The target is an NTP pyrophosphatase from Actinomycetes, or possibly one domain of it, from a family that clears non-canonical nucleotides. The site runs along one helical face, through the following loop and onto neighbouring helices. The binder is a 119-residue nanobody. Nothing here was measured: structures and outcomes alike come from a prediction model.

Target sequence: MDIEALSEQVEAVSAGYAAAFGIDRDEPWFLLKLQEEMGELTQAYLMLRGLARTKGRTSEERDAAFRAEVADVFCHVLLLARAHDVDLPAEIGRKWLSRLEVPCRLDPPGSGAPPGPA

Starting nanobody: QVQLVESGGGLVQAGGSLRLSCTASGRTSDIYIMAWFRQAPGKEREFLATVIWKSGVTYYMDSVKGRFTISRDKGKNTVYLQMDSLKPEDTAVYYCTASLSYRNSNKYWGQGTQVTVSS

Predicted complex (target, then binder):
């Protein structure tokens, strides 16, 4: 499943959840929700590494929780990008993947380096 | 403004099927999502299913997944709810909604259509 198809599916779930629970995904909601999910990921990481209380969870449950929080953060990046019409493949191509193109040694020097990762 | 008119409700025996329709009129060019809700007597309103208008991607609550199907016809500005294997517990007023953006605050509601499933 490509990123565009995944983004459509994630939006359908998020919109349905918002409808089911009366959540207004207003202007700042997407960024603030992403921040909340980053906090959940941080807590899961600390529990996974034994740096916080385990709250009675097994090692397997802590690993599963961490994996789930990674997915949650990514889904909220997709939602934020969608809400602002960000074309993620295009931005990734420009910012990151452009660095995979290595000029031939015989090419003239002098073009600027592509923008690096942020 | 968007106006929504539901139709297709009625009385049906358990195990039967029914197809609800909801036609949008007015400033329909901005429709982003359409959805179905229901409210049974003495219960809170329940979300059932949604369709993203442009793509046709759908999402269902588990309570109706496999029995109900949401679909849309963009040319008629109409969303449908095909309800199969109906149970007495499905008795409710069914509401159509249209959202003009990802925000719930831009949501419009129809007046609802009664579905009654007899045993």
């Amino acid at each position: 499943m490509d990123i565009e198809a995944l983004s459509e599916q994630v939006e359908a779930v998020s919109a349905g959840y918002a409808a089911a629970f009366g959540i207004d995904r207003d202007e700042p909601w997407f960024l603030l929700k992403l921040q909340e999910e980053m906090g959940e990921l941080t807590q899961a990481y600390l529990m996974l590494r034994g740096l916080a209380r385990t709250k009675g969870r097994t090692s397997e449950e802590r690993d599963a929780a961490f994996r789930a929080e990674v997915a949650d953060v990514f889904c909220h990046v997709l939602l934020l990008a969608r809400a602002h019409d960000v074309d993620l493949p295009a931005e990734i191509g420009r910012k990151w993947l452009s660095r995979l193109e290595v000029p031939c040694r015989l090419d003239p020097p002098g073009s600027g380096a592509p923008p690096g990762p942020a | 403004q968007v106006q929504l008119v539901e139709s297709g409700g009625g009385l049906v025996q358990a195990g039967g099927s029914l197809r609800l329709s909801c036609t949008a009129s007015g400033r329909t060019s901005d429709i982003y999502i359409m959805a179905w809700f229901r409210q049974a007597p003495g219960k809170e309103r329940e979300f059932l299913a949604t369709v993203i208008w442009k793509s046709g991607v759908t999402y269902y609550m588990d309570s109706v997944k496999g029995r109900f199907t949401i679909s849309r016809d963009k040319g008629k500005n109409t969303v449908y709810l095909q309800m199969d294997s109906l149970k007495p517990e499905d008795t409710a007023v069914y509401y159509c909604t249209a959202s003009l953006s990802y925000r719930n605050s831009n949501k419009y509601w129809g007046q609802g259509t009664q579905v009654t499933v007899s045993s």

Numbering is sequential along each chain, with no antibody scheme. The nanobody's CDR2 and framework lie along the target helix from Glu8 to Ala20, while CDR3 reaches the loop from Ile23 to Asp26. Replacements are always in the nanobody, and the residues they contact are the target's. Each mutant is compared with the reference, the best design so far.

The first mutant has glutamate in place of Tyr32, which hydrogen-bonds to Glu11, and valine in place of Tyr102, which rests against Arg25, Phe30 and Ala83. Predicted binding is much weaker, and no reliable pose emerges. Glutamate may repel Glu11, and valine may be too short for its pocket.

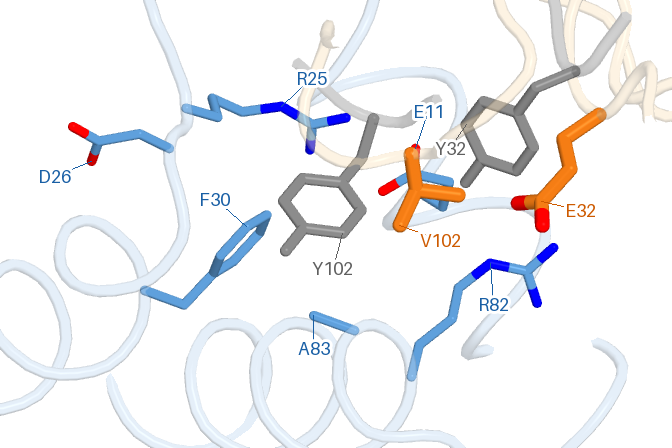
Glu32 and Val102 near target Glu11, Arg25, Phe30 and Ala83, with old side chains gray, new ones orange and target residues blue. Only one of the repeated predictions is pictured each time, with dashes for its possible hydrogen bonds; some don't hold up in repeat predictions, and the text doesn't count them.

Next, leucine replaces Ile52, which contacts Glu11 and Ala12, and threonine replaces Asn104, which hydrogen-bonds to Ala18, Ile23 and Asp24. The pair is expected to enhance affinity and becomes the reference. Leu52 additionally reaches Glu8, while Thr104 keeps only the bond to the Ile23 backbone. Leucine's shape may suit the helix better, though either replacement could be responsible.

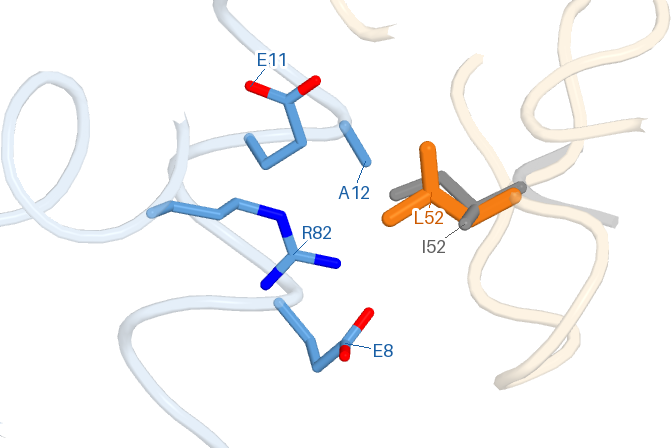
Leucine in place of Ile52, beside target Glu8, Glu11 and Ala12.

Ser55 hydrogen-bonds to Glu8, and Tyr102 lies against Phe30 and Ala83. With asparagine and isoleucine in their respective places, the nanobody is predicted to bind worse. Ile102 retains those neighbours and adds Glu11, but Asn55 only grazes Glu8, and Leu52 and Val57 lose it. A looser hold on this end of the helix may be the cost.

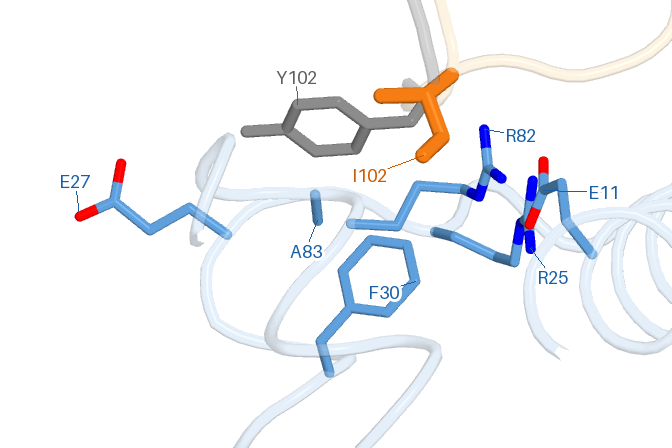
Isoleucine in place of Tyr102, among target Glu11, Arg25, Phe30 and Ala83.

Another mutant puts histidine in place of Leu52 and arginine in place of Ser55, both neighbours of Glu8. Predicted affinity is far lower, with no dependable pose. Arginine looks complementary to glutamate on paper, but these side chains may not fit so close to the helix.

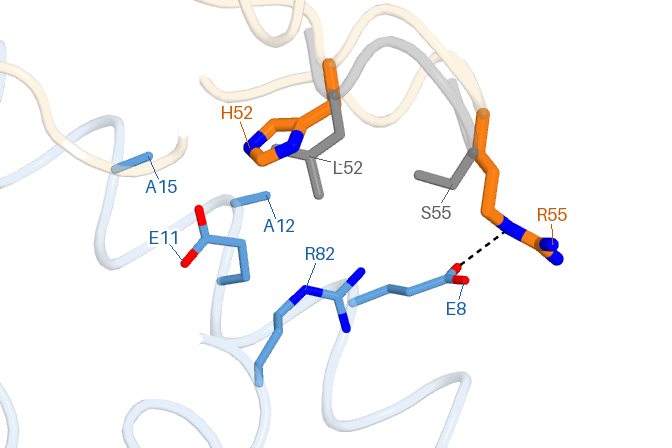
His52 and Arg55 near target Glu8, Glu11, Ala12 and Arg82.

Threonine in place of Ile33 alters a CDR1 residue that only brushes Glu11 and Ala15. Predicted binding is stronger, and this becomes the reference. Thr33 makes no lasting contact, but Val57 gains Ala12, and Tyr102 and Arg103 gain hydrogen bonds to the backbones of Ala83 and Arg25. The effect is probably indirect.

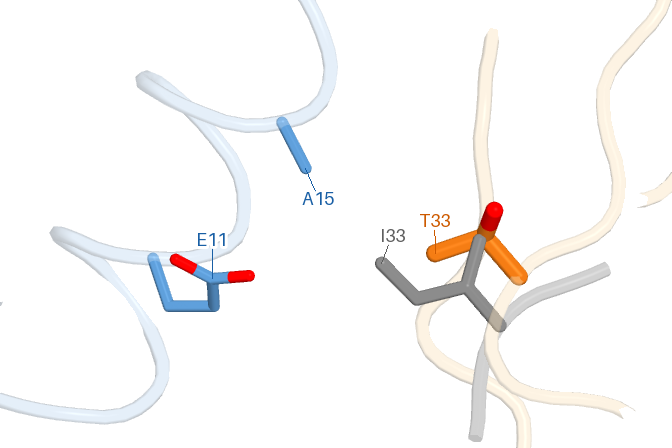
Threonine in place of Ile33, near target Glu11 and Ala15.

Tyrosine then replaces Leu52, which covers Glu8, Glu11 and Ala12, and serine replaces Thr104, now only skimming Asp24. The combination is predicted to be very damaging. The model cannot place the nanobody with confidence, perhaps because a ring is too bulky at position 52.

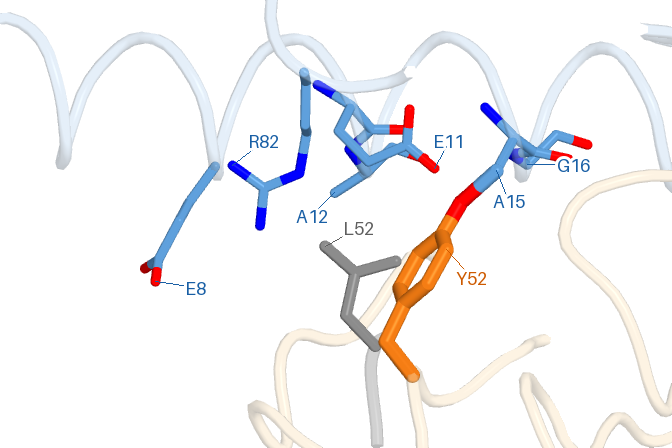
Tyrosine in place of Leu52, facing target Glu8, Glu11, Ala12 and Ala15.

At the same positions, with the same contacts at stake, come serine in place of Leu52 and glutamine in place of Thr104. This mutant is predicted to bind much worse. Ser52 scarcely reaches Ala12, Gln104 stays marginal, and Phe47 and Val57 lose helix contacts. Serine probably leaves empty the space that leucine fills.

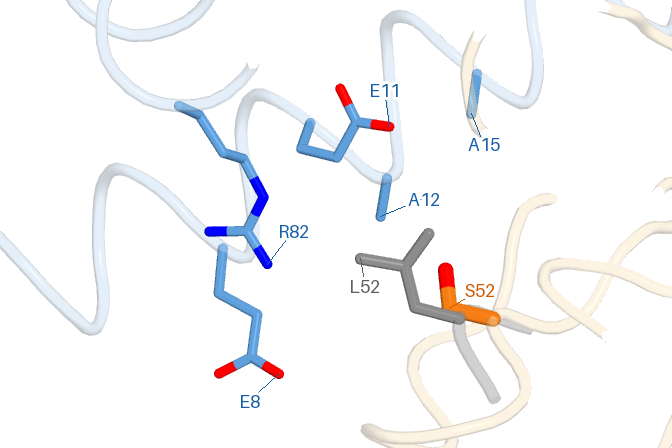
Serine in place of Leu52, facing target Glu8, Glu11 and Ala12.

Glycine in place of Ser55, the partner of Glu8, is paired with aspartate in place of Tyr102, the neighbour of Phe30 and Ala83. Together they are expected to reduce affinity sharply. Backbone hydrogen bonds hold Gly55 to Glu8 and Asp102 to Arg25, but the packing at both positions disappears. A carboxylate is likely a poor match for the nonpolar Phe30 and Ala83.

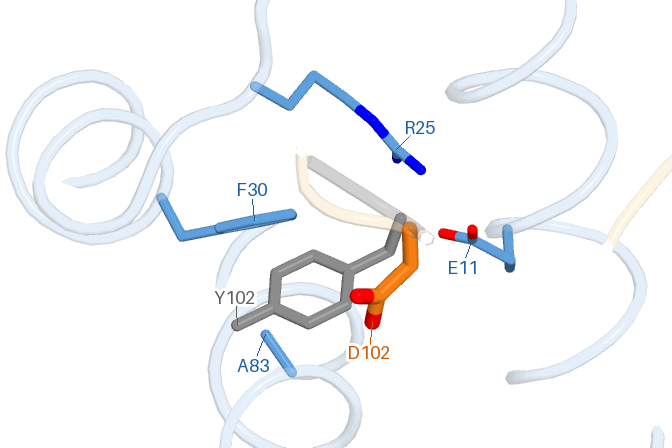
Aspartate in place of Tyr102, near target Arg25, Phe30 and Ala83.

Tyr59 lies across Ala12, Val13 and Gly16, just along the helix from the Leu52 patch. With isoleucine in place of Tyr59 and threonine in place of Leu52, predicted binding is far weaker. No convincing pose remains. Both side chains shrink, which may leave too much of the helix uncovered.

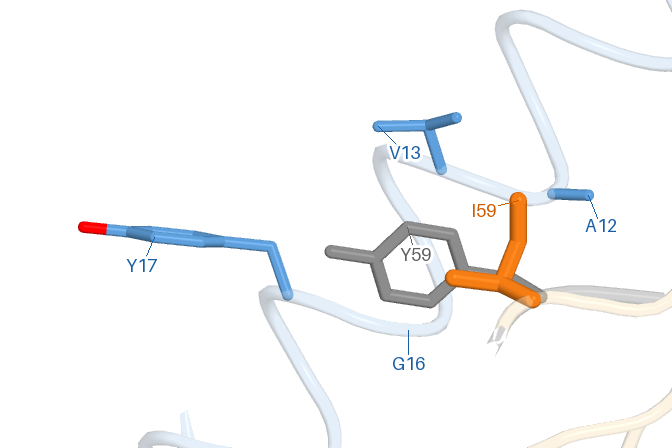
Isoleucine in place of Tyr59, over target Ala12, Val13 and Gly16.

Phenylalanine next replaces both Tyr32 and Leu52, which each contact Glu11. Predicted affinity is much lower, and the pose is uncertain. Phe32 lacks the hydroxyl that can bond to Glu11, and Phe52 may crowd the helix.

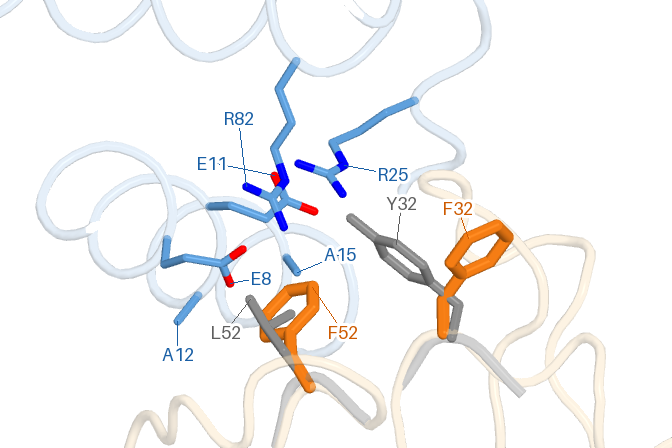
Phe32 and Phe52, overlaid on the reference pose, near target Glu8, Glu11, Ala12 and Arg82.

Leucine in place of Tyr59, on the helix, accompanies phenylalanine in place of Tyr102, which hydrogen-bonds to the Ala83 backbone. These are predicted to be highly damaging. Leu59 keeps Val13 and Gly16 but loses Ala12, while Phe102 keeps its packing but loses the Ala83 bond. Either the flat ring at 59 or the hydroxyl at 102 could be what is missed.

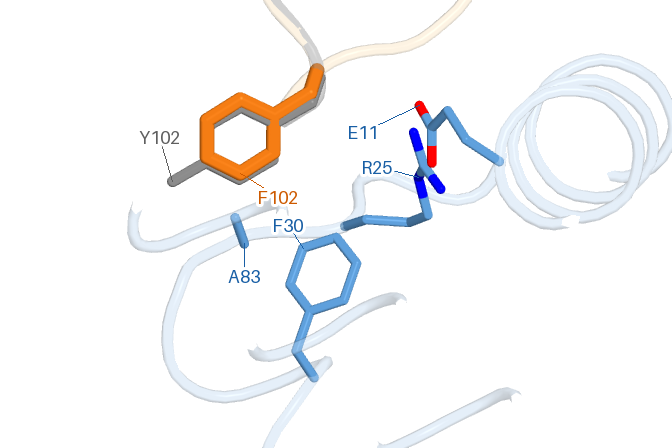
Phenylalanine in place of Tyr102, near target Arg25, Phe30 and Ala83.

Neither Thr33 nor Ser101 touches the target consistently. Leucine in place of the former and threonine in place of the latter are predicted to be tolerated, with about the same affinity, and the reference stays. Leu33 just brushes Ala15, Thr101 remains out of contact, and gains and losses elsewhere seem to cancel. Small size alone therefore may not explain the earlier benefit of Thr33.

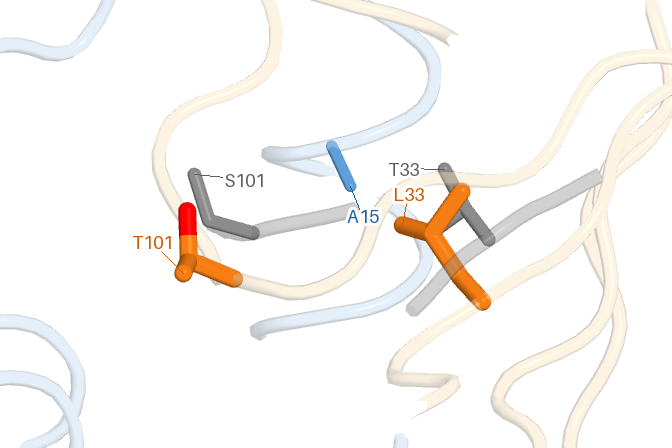
Leu33 and Thr101, shown with target Ala15.

Isoleucine then replaces Val57, which sits on Glu8, Gln9 and Ala12, and glycine replaces Thr104, at the edge of Asp24. The mutant is predicted to bind far worse. Ile57 keeps the same neighbours, but Ser55 loses its bond to Glu8, and Ser105 its bonds to the target loop. The extra methyl may displace Ser55, or glycine may loosen CDR3.

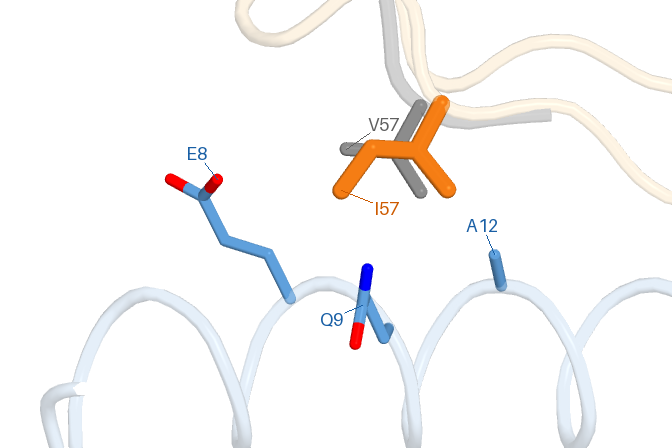
Isoleucine in place of Val57, against target Glu8, Gln9 and Ala12.

Thr50 only grazes Ala12 and Gly16, whereas Ser105 hydrogen-bonds to Ile23 and Asp24. Leucine in place of Thr50 with valine in place of Ser105 is predicted to be advantageous, giving a new reference. Leu50 settles on Ala12 and Ala15, and Val105 on Ala19. Arg103 gains a salt bridge to Asp24, and Tyr32 a bond to Arg82. Covering exposed alanines plausibly outweighs the hydrogen bonds given up.

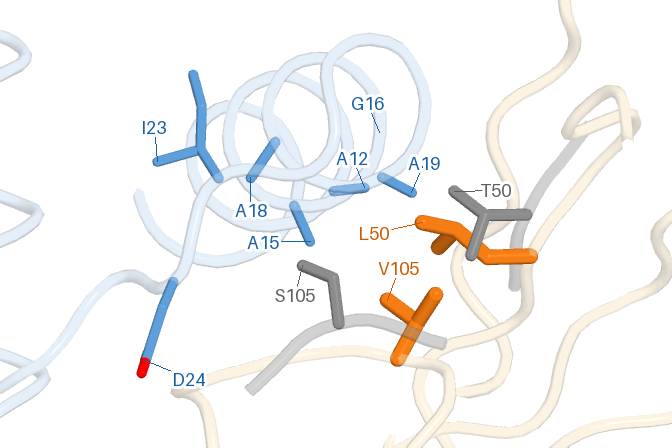
Leu50 and Val105 near target Ala12, Ala15, Ala19, Ile23 and Asp24.

Tyrosine in place of Ser55, the Glu8 partner, comes with phenylalanine in place of Thr58, which hardly meets Ala12. Predicted affinity is lower. Phe58 makes no stable contact. Tyr55 still leans on Glu8 but hydrogen-bonds to Arg82 instead, and Tyr32 loses its own Arg82 bond. The exchange is apparently a poor one.

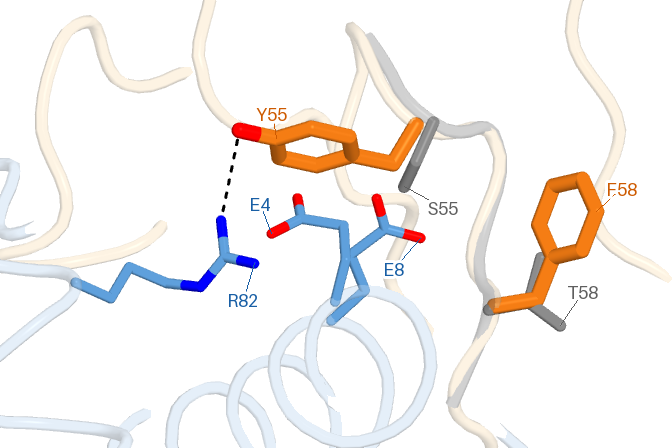
Tyr55 and Phe58, with target Glu4, Glu8 and Arg82.

Aspartate in place of Leu50 changes only the residue covering Ala12 and Ala15. It is expected to reduce affinity. Asp50 hydrogen-bonds to the Gly16 backbone but leaves both alanines, and Met61 and Tyr102 also lose packing. One hydrogen bond probably cannot pay for burying a charge on this nonpolar face.

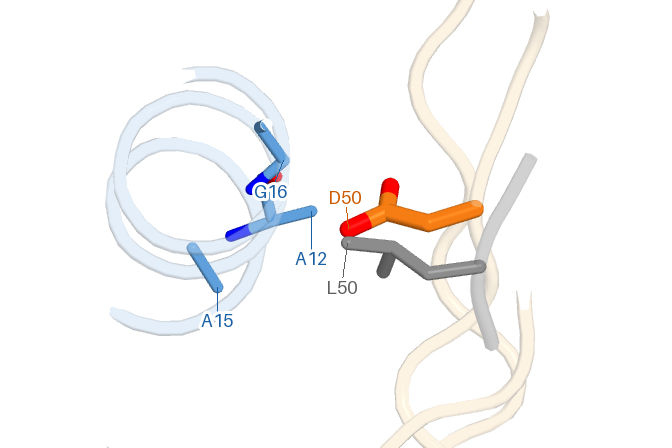
Aspartate in place of Leu50, near target Ala12, Ala15 and Gly16.

The best design overall carries Thr33, Leu50, Leu52, Thr104 and Val105. It has a confidently modelled interface and is predicted to bind far better than the starting nanobody.

Final nanobody: QVQLVESGGGLVQAGGSLRLSCTASGRTSDIYTMAWFRQAPGKEREFLALVLWKSGVTYYMDSVKGRFTISRDKGKNTVYLQMDSLKPEDTAVYYCTASLSYRTVNKYWGQGTQVTVSS

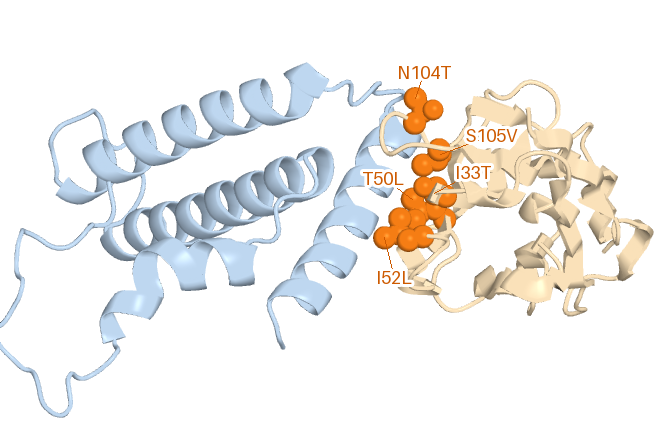
The whole final complex, with the target pale blue, the nanobody pale orange and the side chains that differ from the start as orange spheres.

The predictions favor close, nonpolar cover of the target's small helix residues, Ala12, Ala15, Gly16, Ala19 and Ala20. The nanobody supplies it with leucines at 50 and 52, valines at 57 and 105, and Phe47, Tyr59 and Met61. Around that core they favor a small hydroxyl at 55 for Glu8, tyrosine at 32 for Glu11 and Arg82, tyrosine at 102 against Phe30 and Ala83, and arginine at 103 beside Asp24. Threonine suits the more peripheral positions 33 and 104.

They disfavor aspartate on the nonpolar patches, rings or small polar residues at 52, and giving up Ser55 or the tyrosines at 32, 59 and 102. Most of these preferences are inferred from paired replacements; only those for threonine over isoleucine at 33 and leucine over aspartate at 50 come from single changes.